Substitutions in a minibinder against a tetratricopeptide repeat protein

The target is a tetratricopeptide repeat-containing protein from Alphaproteobacteria.

Target sequence: MRKAADILYLLSTYAIKGQFVEKALIYSQSGHHLFPQDTRLLETYVFSLLLNGNYEKAEEVLKSTDIRSQNLDFLRLRLSMILKKTTEEKTQLARMYLST

Starting binder: MEEALSRWFSPETREKIRAVMEKVLSPEEREAFLRGLDAGDLDAYVLAAIFLAAAENGASLEEAREAYREFRALT

Folding the sequences together gives this model.
Amino acid sequence: MRKAADILYLLSTYAIKGQFVEKALIYSQSGHHLFPQDTRLLETYVFSLLLNGNYEKAEEVLKSTDIRSQNLDFLRLRLSMILKKTTEEKTQLARMYLST
Amino acid sequence: MEEALSRWFSPETREKIRAVMEKVLSPEEREAFLRGLDAGDLDAYVLAAIFLAAAENGASLEEAREAYREFRALT
């Protein structure tokens, strides 16, 4: 039902604005579970995963959905930047060791 | 907390939430839930929305039970 989805979205964003990142994740996960086709709840869930540092789960969720939105595309880009930077740093260290 | 629910829900909707609550929660869990609503606990509001989802046929009763169990495992 749309009204319950609206309330779950509101409570999730309220937790985000208050910087309660663990509650934001819990609330948005519950919302996405109950309303898997609600784009707002998916966006909020992925954003909350990033806020909590759950990058692998965020990638899994983004790969498993066929929902497209501008906000999800932004989150995909942000996640890829986070993962690329880590990979580049590891590659750089490996090159240093191999050249000695 | 009934005041907060009355701003979002008609008396009929509140009764539907209560009916689901009674099917999903044990007596001890019901008391804790109602105390949370009275205290303004956001967790309690999330639970009320979960029960509303079942009451409004946005989710089945079994989906509401699963969501409740998952929520409790995280809190």

All structures here are computed models, and the binding outcomes are predicted from them, not measured.

1. The first variant changes binder leucine 42 to proline and valine 46 to leucine. Both sit in helix 4 against target Tyr27, and Val46 also meets target Leu11. The predicted effect is strongly negative, and the model finds no reliable placement. Proline may distort the helix, or the larger leucine may crowd the interface.

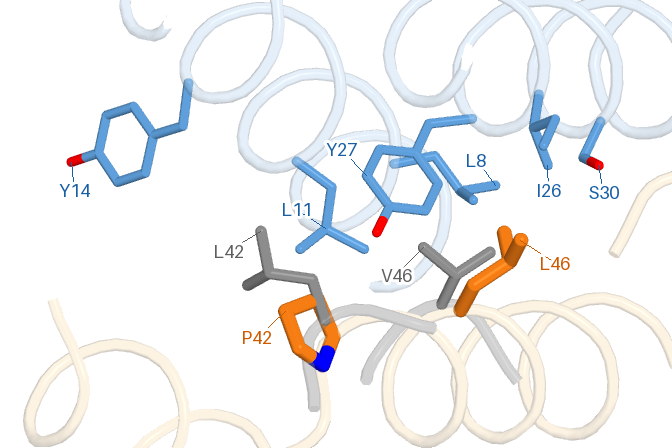
Leucine 42 to proline and valine 46 to leucine, with old side chains gray, new ones orange, and target residues, including Leu11 and Tyr27, blue. In every panel, a dashed line is a polar contact in that particular model; only those that persist from model to model count as bonds in the text.

2. Phenylalanine 9 to glutamate alters a loop residue touching target Ile7, and glutamate 56 to tyrosine alters a helix 4 residue touching target Met1. By the model, this variant is far less likely to bind. Its placement is uncertain. Putting a charge beside a hydrophobic side chain is a plausible cause, but either substitution could be responsible.

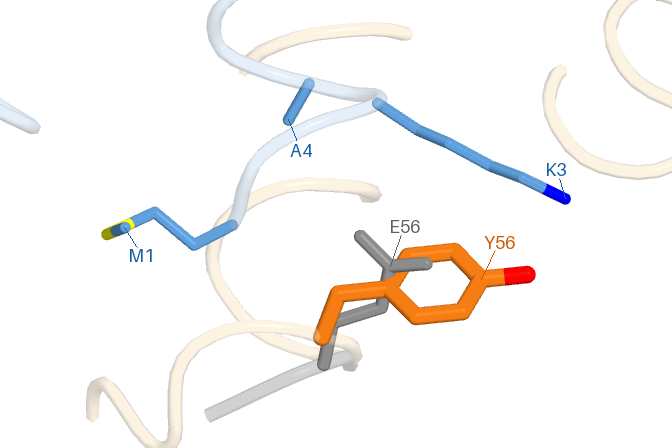
Glutamate 56 to tyrosine, near target Met1, Lys3 and Ala4.

3. Tyrosine 45 to leucine replaces a helix 4 ring resting on target Leu11. This is expected to hurt badly. No dependable complex emerges, suggesting that leucine, though hydrophobic, cannot replace the broad aromatic surface.

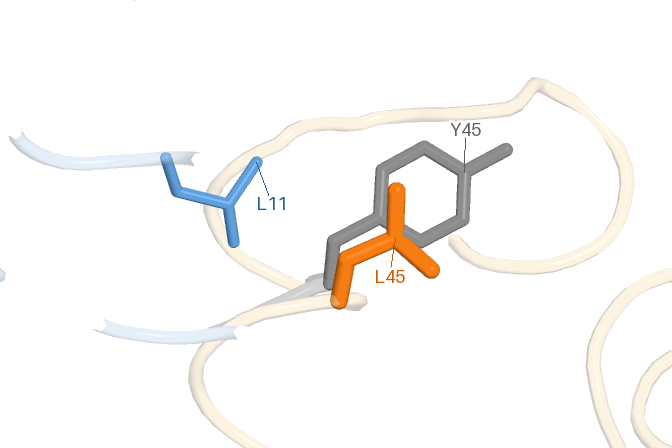
Tyrosine 45 to leucine, beside target Leu11.

4. In helix 5, phenylalanine 71 to leucine changes a contact with target Ile26 and Tyr27. The predicted effect is negative. Leucine keeps both partners and new packing appears elsewhere, but binder Asp43 loses its backbone hydrogen bond to target Tyr27. The ring may help seat the binder for that bond.

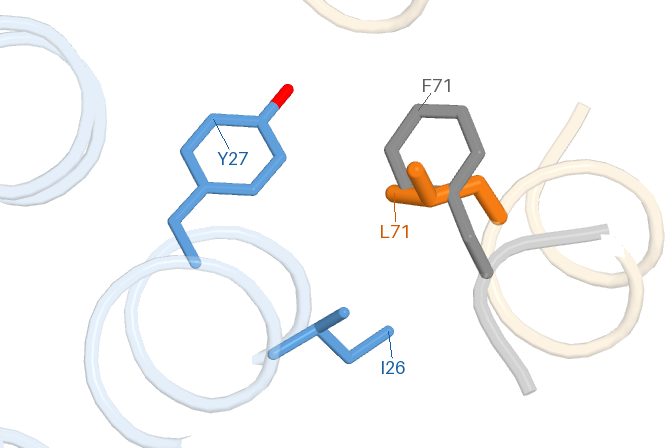
Phenylalanine 71 to leucine by target Ile26 and Tyr27, with the old binder overlaid on the new pose.

5. Glutamate 56 to aspartate shortens the side chain lying against target Met1. It is predicted to be deleterious. Aspartate keeps the charge but only grazes that methionine, so reach probably matters.

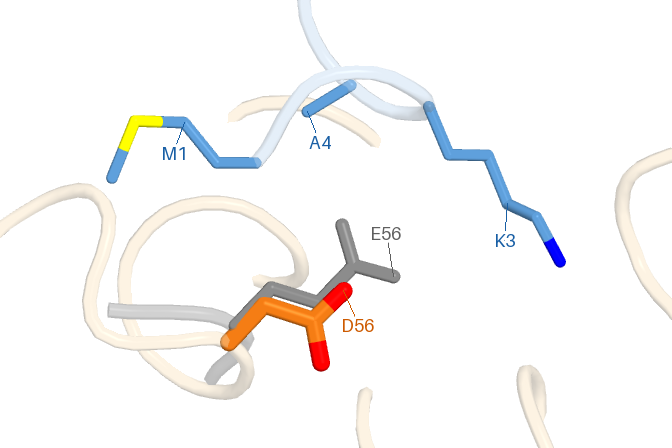
Glutamate 56 to aspartate, with target Met1, Lys3 and Ala4.

6. Leucine 52 to valine comes with alanine 59 to leucine. Binder Leu52, in helix 4, covers target Lys3 and Ala4, while loop residue Ala59 just brushes target Leu34. The predicted effect is strongly negative, with no trustworthy placement. Valine's shorter reach and weaker helix preference could contribute, as could bulk at 59.

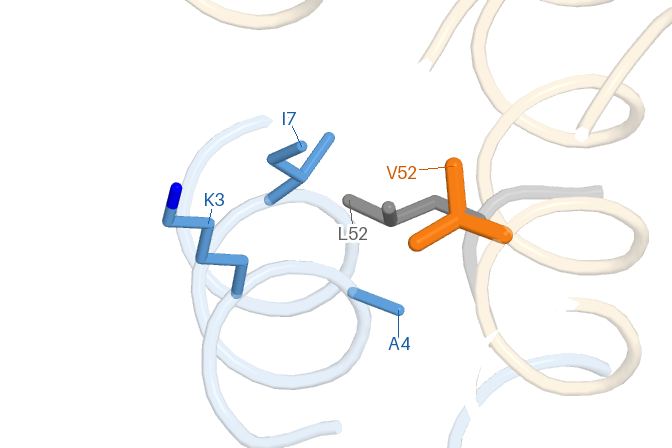
Leucine 52 to valine, near target Lys3, Ala4 and Ile7.

7. This variant combines alanine 4 to glutamate, at a helix 1 site with no lasting target contact, and valine 46 to alanine, against target Leu11 and Tyr27. The pair is expected to help and enters the working design. Binder Ala46 keeps only the tyrosine contact, and Glu4 finds no regular partner. A smaller residue at 46 may let helix 4 settle better, though neither substitution is tested alone.

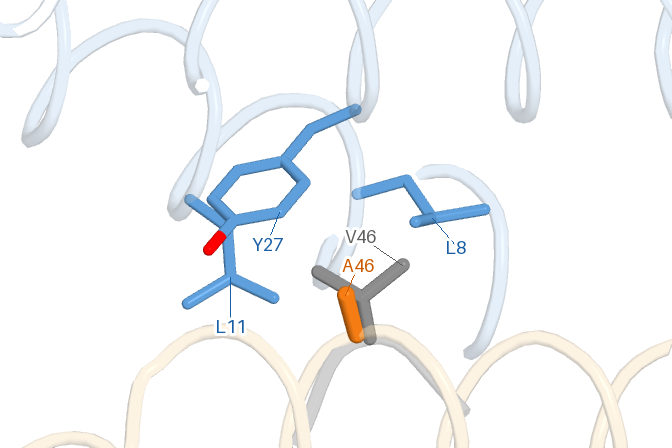
Valine 46 to alanine, among target Leu8, Leu11 and Tyr27.

8. Helix 4 takes alanine 49 to glycine and asparagine 57 to leucine. The alanine sits against target Ile7 and Leu8, and the asparagine skims target Leu34 and Phe35. Binding is far less likely, by the model. Binder Leu57 meets target Phe35, but Gly49 makes little contact. Losing the methyl group may leave a gap and loosen the helix, although the leucine could also contribute.

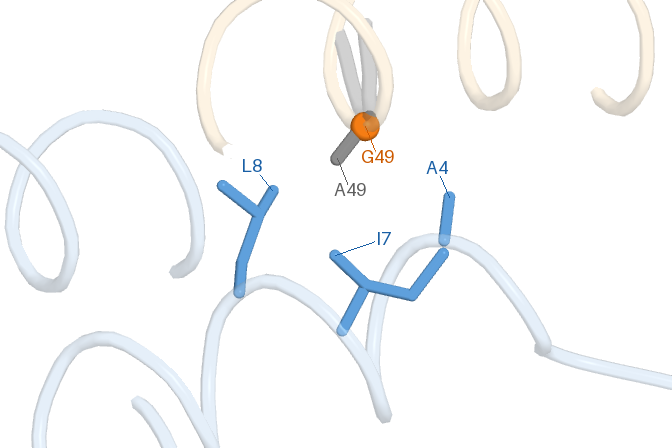
Alanine 49 to glycine, facing target Ala4, Ile7 and Leu8.

9. Alanine 53 to glycine removes a helix 4 methyl group touching target Phe35. It is predicted to be neutral and is not kept. Glycine hardly reaches the target, but binder Ile50 now meets target Ser30, and binder Asn57 hydrogen bonds to the backbone of target Leu34, perhaps compensating.

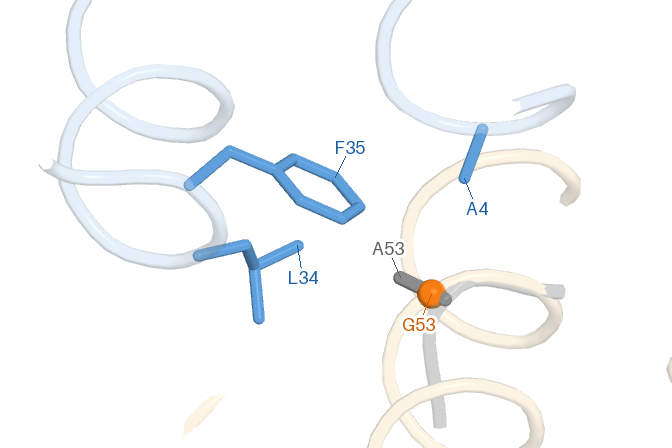
Alanine 53 to glycine, near target Ala4, Leu34 and Phe35.

10. Alanine 53 to methionine enlarges the same residue beside target Phe35. This is predicted to be strongly deleterious. Methionine reaches both target Leu34 and Phe35, but binder Leu52 loses target Ala4. The extra bulk may push this end of the helix away.

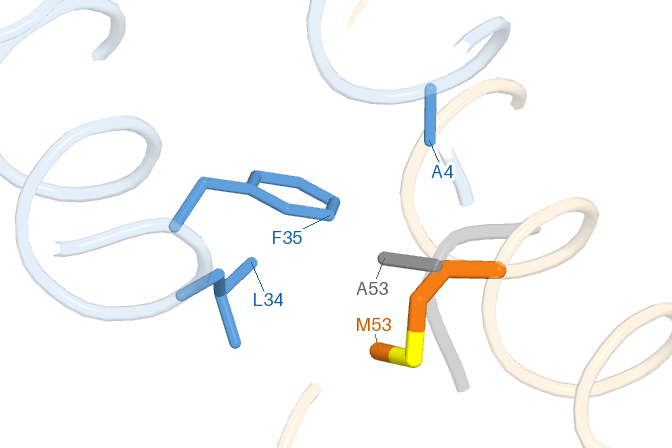
Alanine 53 to methionine, with target Ala4, Leu34 and Phe35.

11. Glutamate 70 to leucine changes a helix 5 residue that only brushes target His33. The predicted effect is positive, and the substitution joins the working design. Leucine lies against the histidine, binder Ile50 and Ala53 gain packing, and binder Asn57 hydrogen bonds to the backbone of target Ala4. Engaging the ring may improve the fit across the interface.

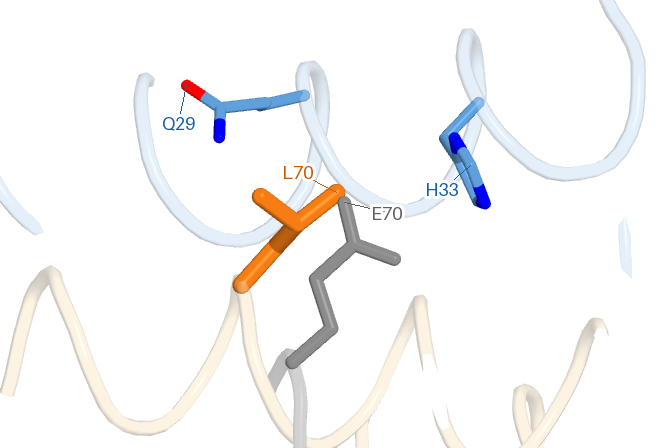
Glutamate 70 to leucine, beside target Gln29 and His33.

12. Glutamate 4 to valine is paired with glutamate 63 to leucine. The first glutamate lightly touches target Leu10, and the second, in helix 5, grazes target His33 and Leu34. Together they are expected to hurt badly. Binder Leu63 engages both neighbors and Val4 has no lasting contact, while binder Leu52 and Asn57 lose interactions. The local gain may come at the expense of helix 4.

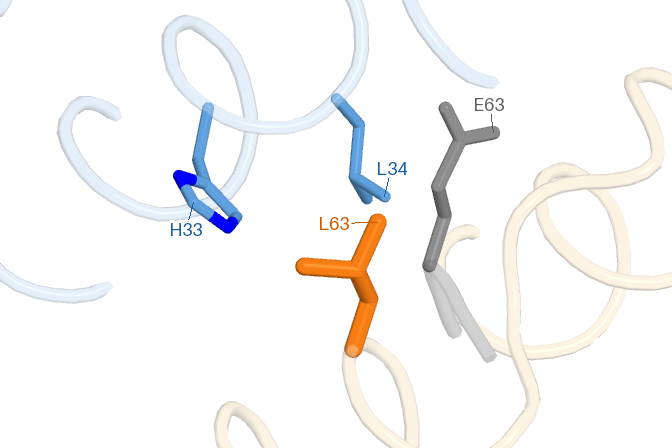
Glutamate 63 to leucine, near target His33 and Leu34.

13. Asparagine 57 to leucine now comes alone. In the working design, this asparagine hydrogen bonds to the backbone of target Met1 and Ala4 and touches target Arg2 and Phe35. The predicted effect is negative. Leucine retains only the phenylalanine contact, and its side chain's inability to hydrogen bond is a likely cost.

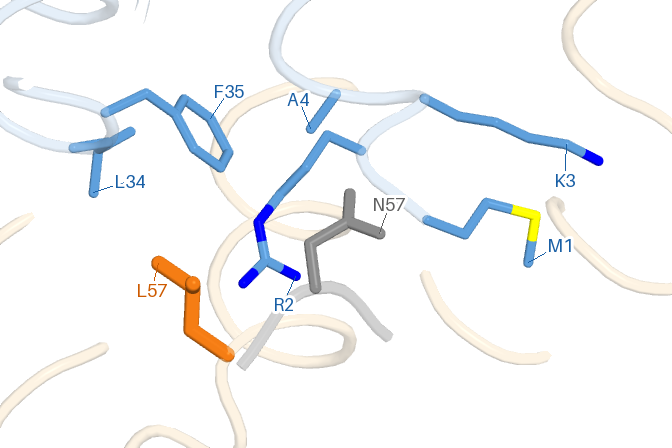
Asparagine 57 to leucine, with target Met1, Arg2, Ala4 and Phe35.

14. Leucine 5 to valine alters a helix 1 residue grazing target Ile7, and leucine 70 to arginine alters the contact with target His33. The variant is more likely to bind, by the model, and becomes the working design. Binder Arg70 keeps the packing and adds a hydrogen bond to the histidine, while Val5 makes no steady contact. Binder Trp8 gains target Leu11 and Tyr14, and binder Glu56 bonds to the backbone of target Ala4. These gains may outweigh some lost packing, but the credit cannot be divided.

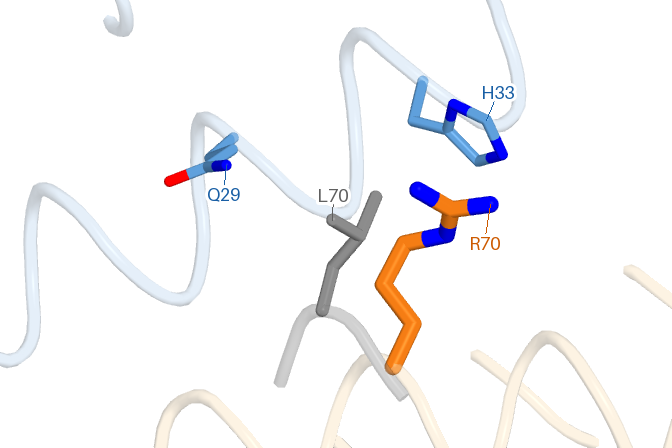
Leucine 70 to arginine, beside target Gln29 and His33.

15. Helix 1 takes glutamate 2 to leucine and tryptophan 8 to tyrosine. The glutamate has no regular target partner, whereas the tryptophan spans target Ile7, Leu10, Leu11 and Tyr14, and its backbone bonds to target Lys3. The pair is predicted to be neutral and is not kept. Binder Leu2 stays uninvolved, and Tyr8 gives up target Leu11 and Tyr14 but hydrogen bonds to target Asp6. With gains elsewhere, this may be an even trade.

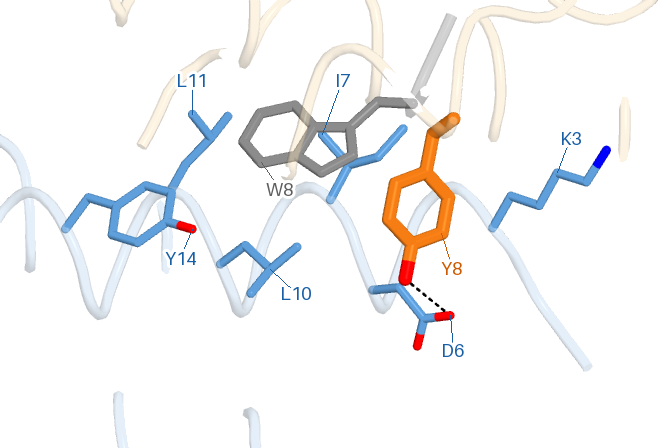
Tryptophan 8 to tyrosine, among target Asp6, Ile7, Leu10, Leu11 and Tyr14.

16. Glutamate 63 to aspartate shortens a residue that currently has no consistent target contact. It is expected to hurt. Aspartate touches target Leu34, but binder Arg70 leaves target His33 and binder Glu56 loses its bond to target Ala4, suggesting an unfavorable shift in seating.

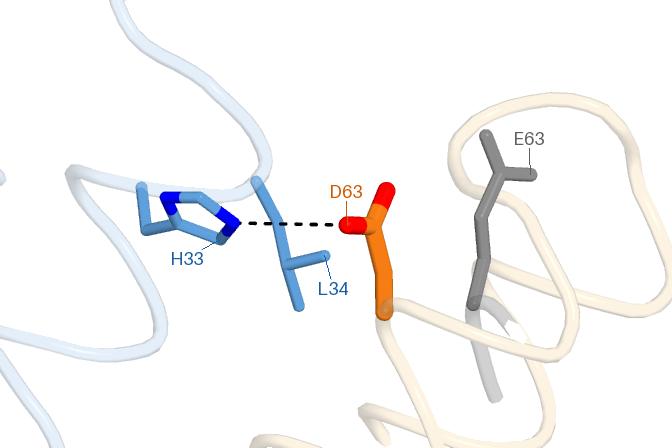
Glutamate 63 to aspartate by target His33 and Leu34, with the old binder overlaid on the new pose.

17. Leucine 42 to methionine comes with phenylalanine 71 to isoleucine. Both old residues contact target Tyr27, and the phenylalanine also meets target Ile26. The predicted effect is strongly negative. Binder Met42 adds target Leu11, Tyr14 and Ala15, but binder Trp8 and Tyr45 lose their hold on that leucine, and binder Ile71 loses target Tyr27. Methionine may displace useful rings, or isoleucine may fit poorly.

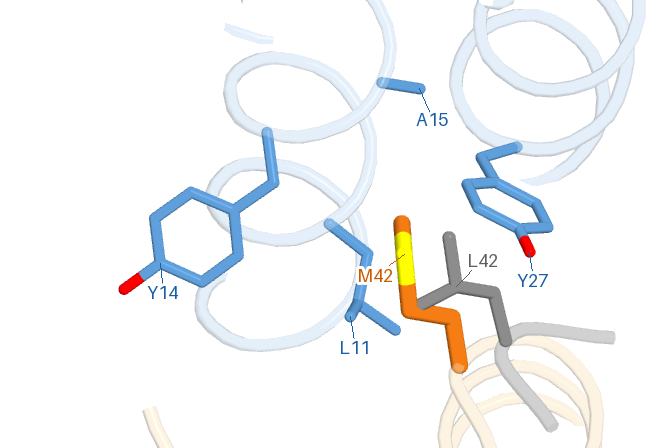
Leucine 42 to methionine, near target Leu11, Tyr14, Ala15 and Tyr27.

18. Tryptophan 8 to phenylalanine shrinks the ring covering target Ile7, Leu10, Leu11 and Tyr14, while asparagine 57 to tryptophan enlarges a residue now only skimming target Leu34 and Phe35. The pair is predicted to be deleterious. Binder Phe8 reaches just target Lys3, Asp6 and Ile7. Binder Trp57 meets target Phe35, and binder Glu56 loses its bond to target Ala4. Reduced hydrophobic coverage or that lost bond could explain the decline.

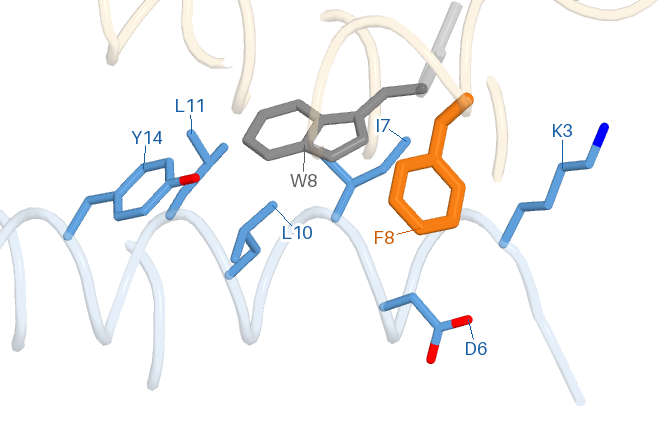
Tryptophan 8 to phenylalanine, among target Lys3, Asp6, Ile7, Leu11 and Tyr14.

The best design is variant 14, which the model finds far more likely to bind than the start. It carries alanine 4 to glutamate, leucine 5 to valine, valine 46 to alanine and glutamate 70 to arginine.

Final sequence: MEEEVSRWFSPETREKIRAVMEKVLSPEEREAFLRGLDAGDLDAYALAAIFLAAAENGASLEEAREAYRRFRALT

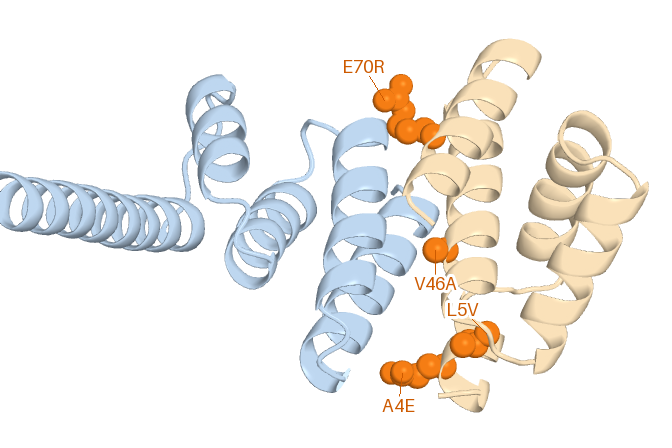
The final complex, with the target pale blue, the binder pale orange, and side chains that differ from the start as orange spheres.

Against this target, the predictions favor a close-fitting helix 4, with alanines at binder positions 46, 49 and 53 facing target Tyr27, Ile7, Leu8 and Phe35. Around them, they favor binder rings: Tyr45 on target Leu11, Phe71 on target Ile26 and Tyr27, and tryptophan or perhaps tyrosine at 8. The best design also retains its hydrophobic Phe9, Leu42 and Leu52, each varied only in a pair.

At the edges, the model prefers polar binder residues: Glu56 and Asn57 near the target's N terminus, and Arg70 on target His33, where leucine also beats glutamate. Binder Asp43, never varied, forms a salt bridge with target Lys3's more distant counterpart, Lys23, and hydrogen bonds to target Tyr27.

The predictions disfavor bulk at 53, aliphatic replacements at 45 and 71, hydrophobic residues at 57, and shorter acids at 56 and 63. A new contact at the substituted position often comes with losses elsewhere, so judge each substitution by the whole modeled interface.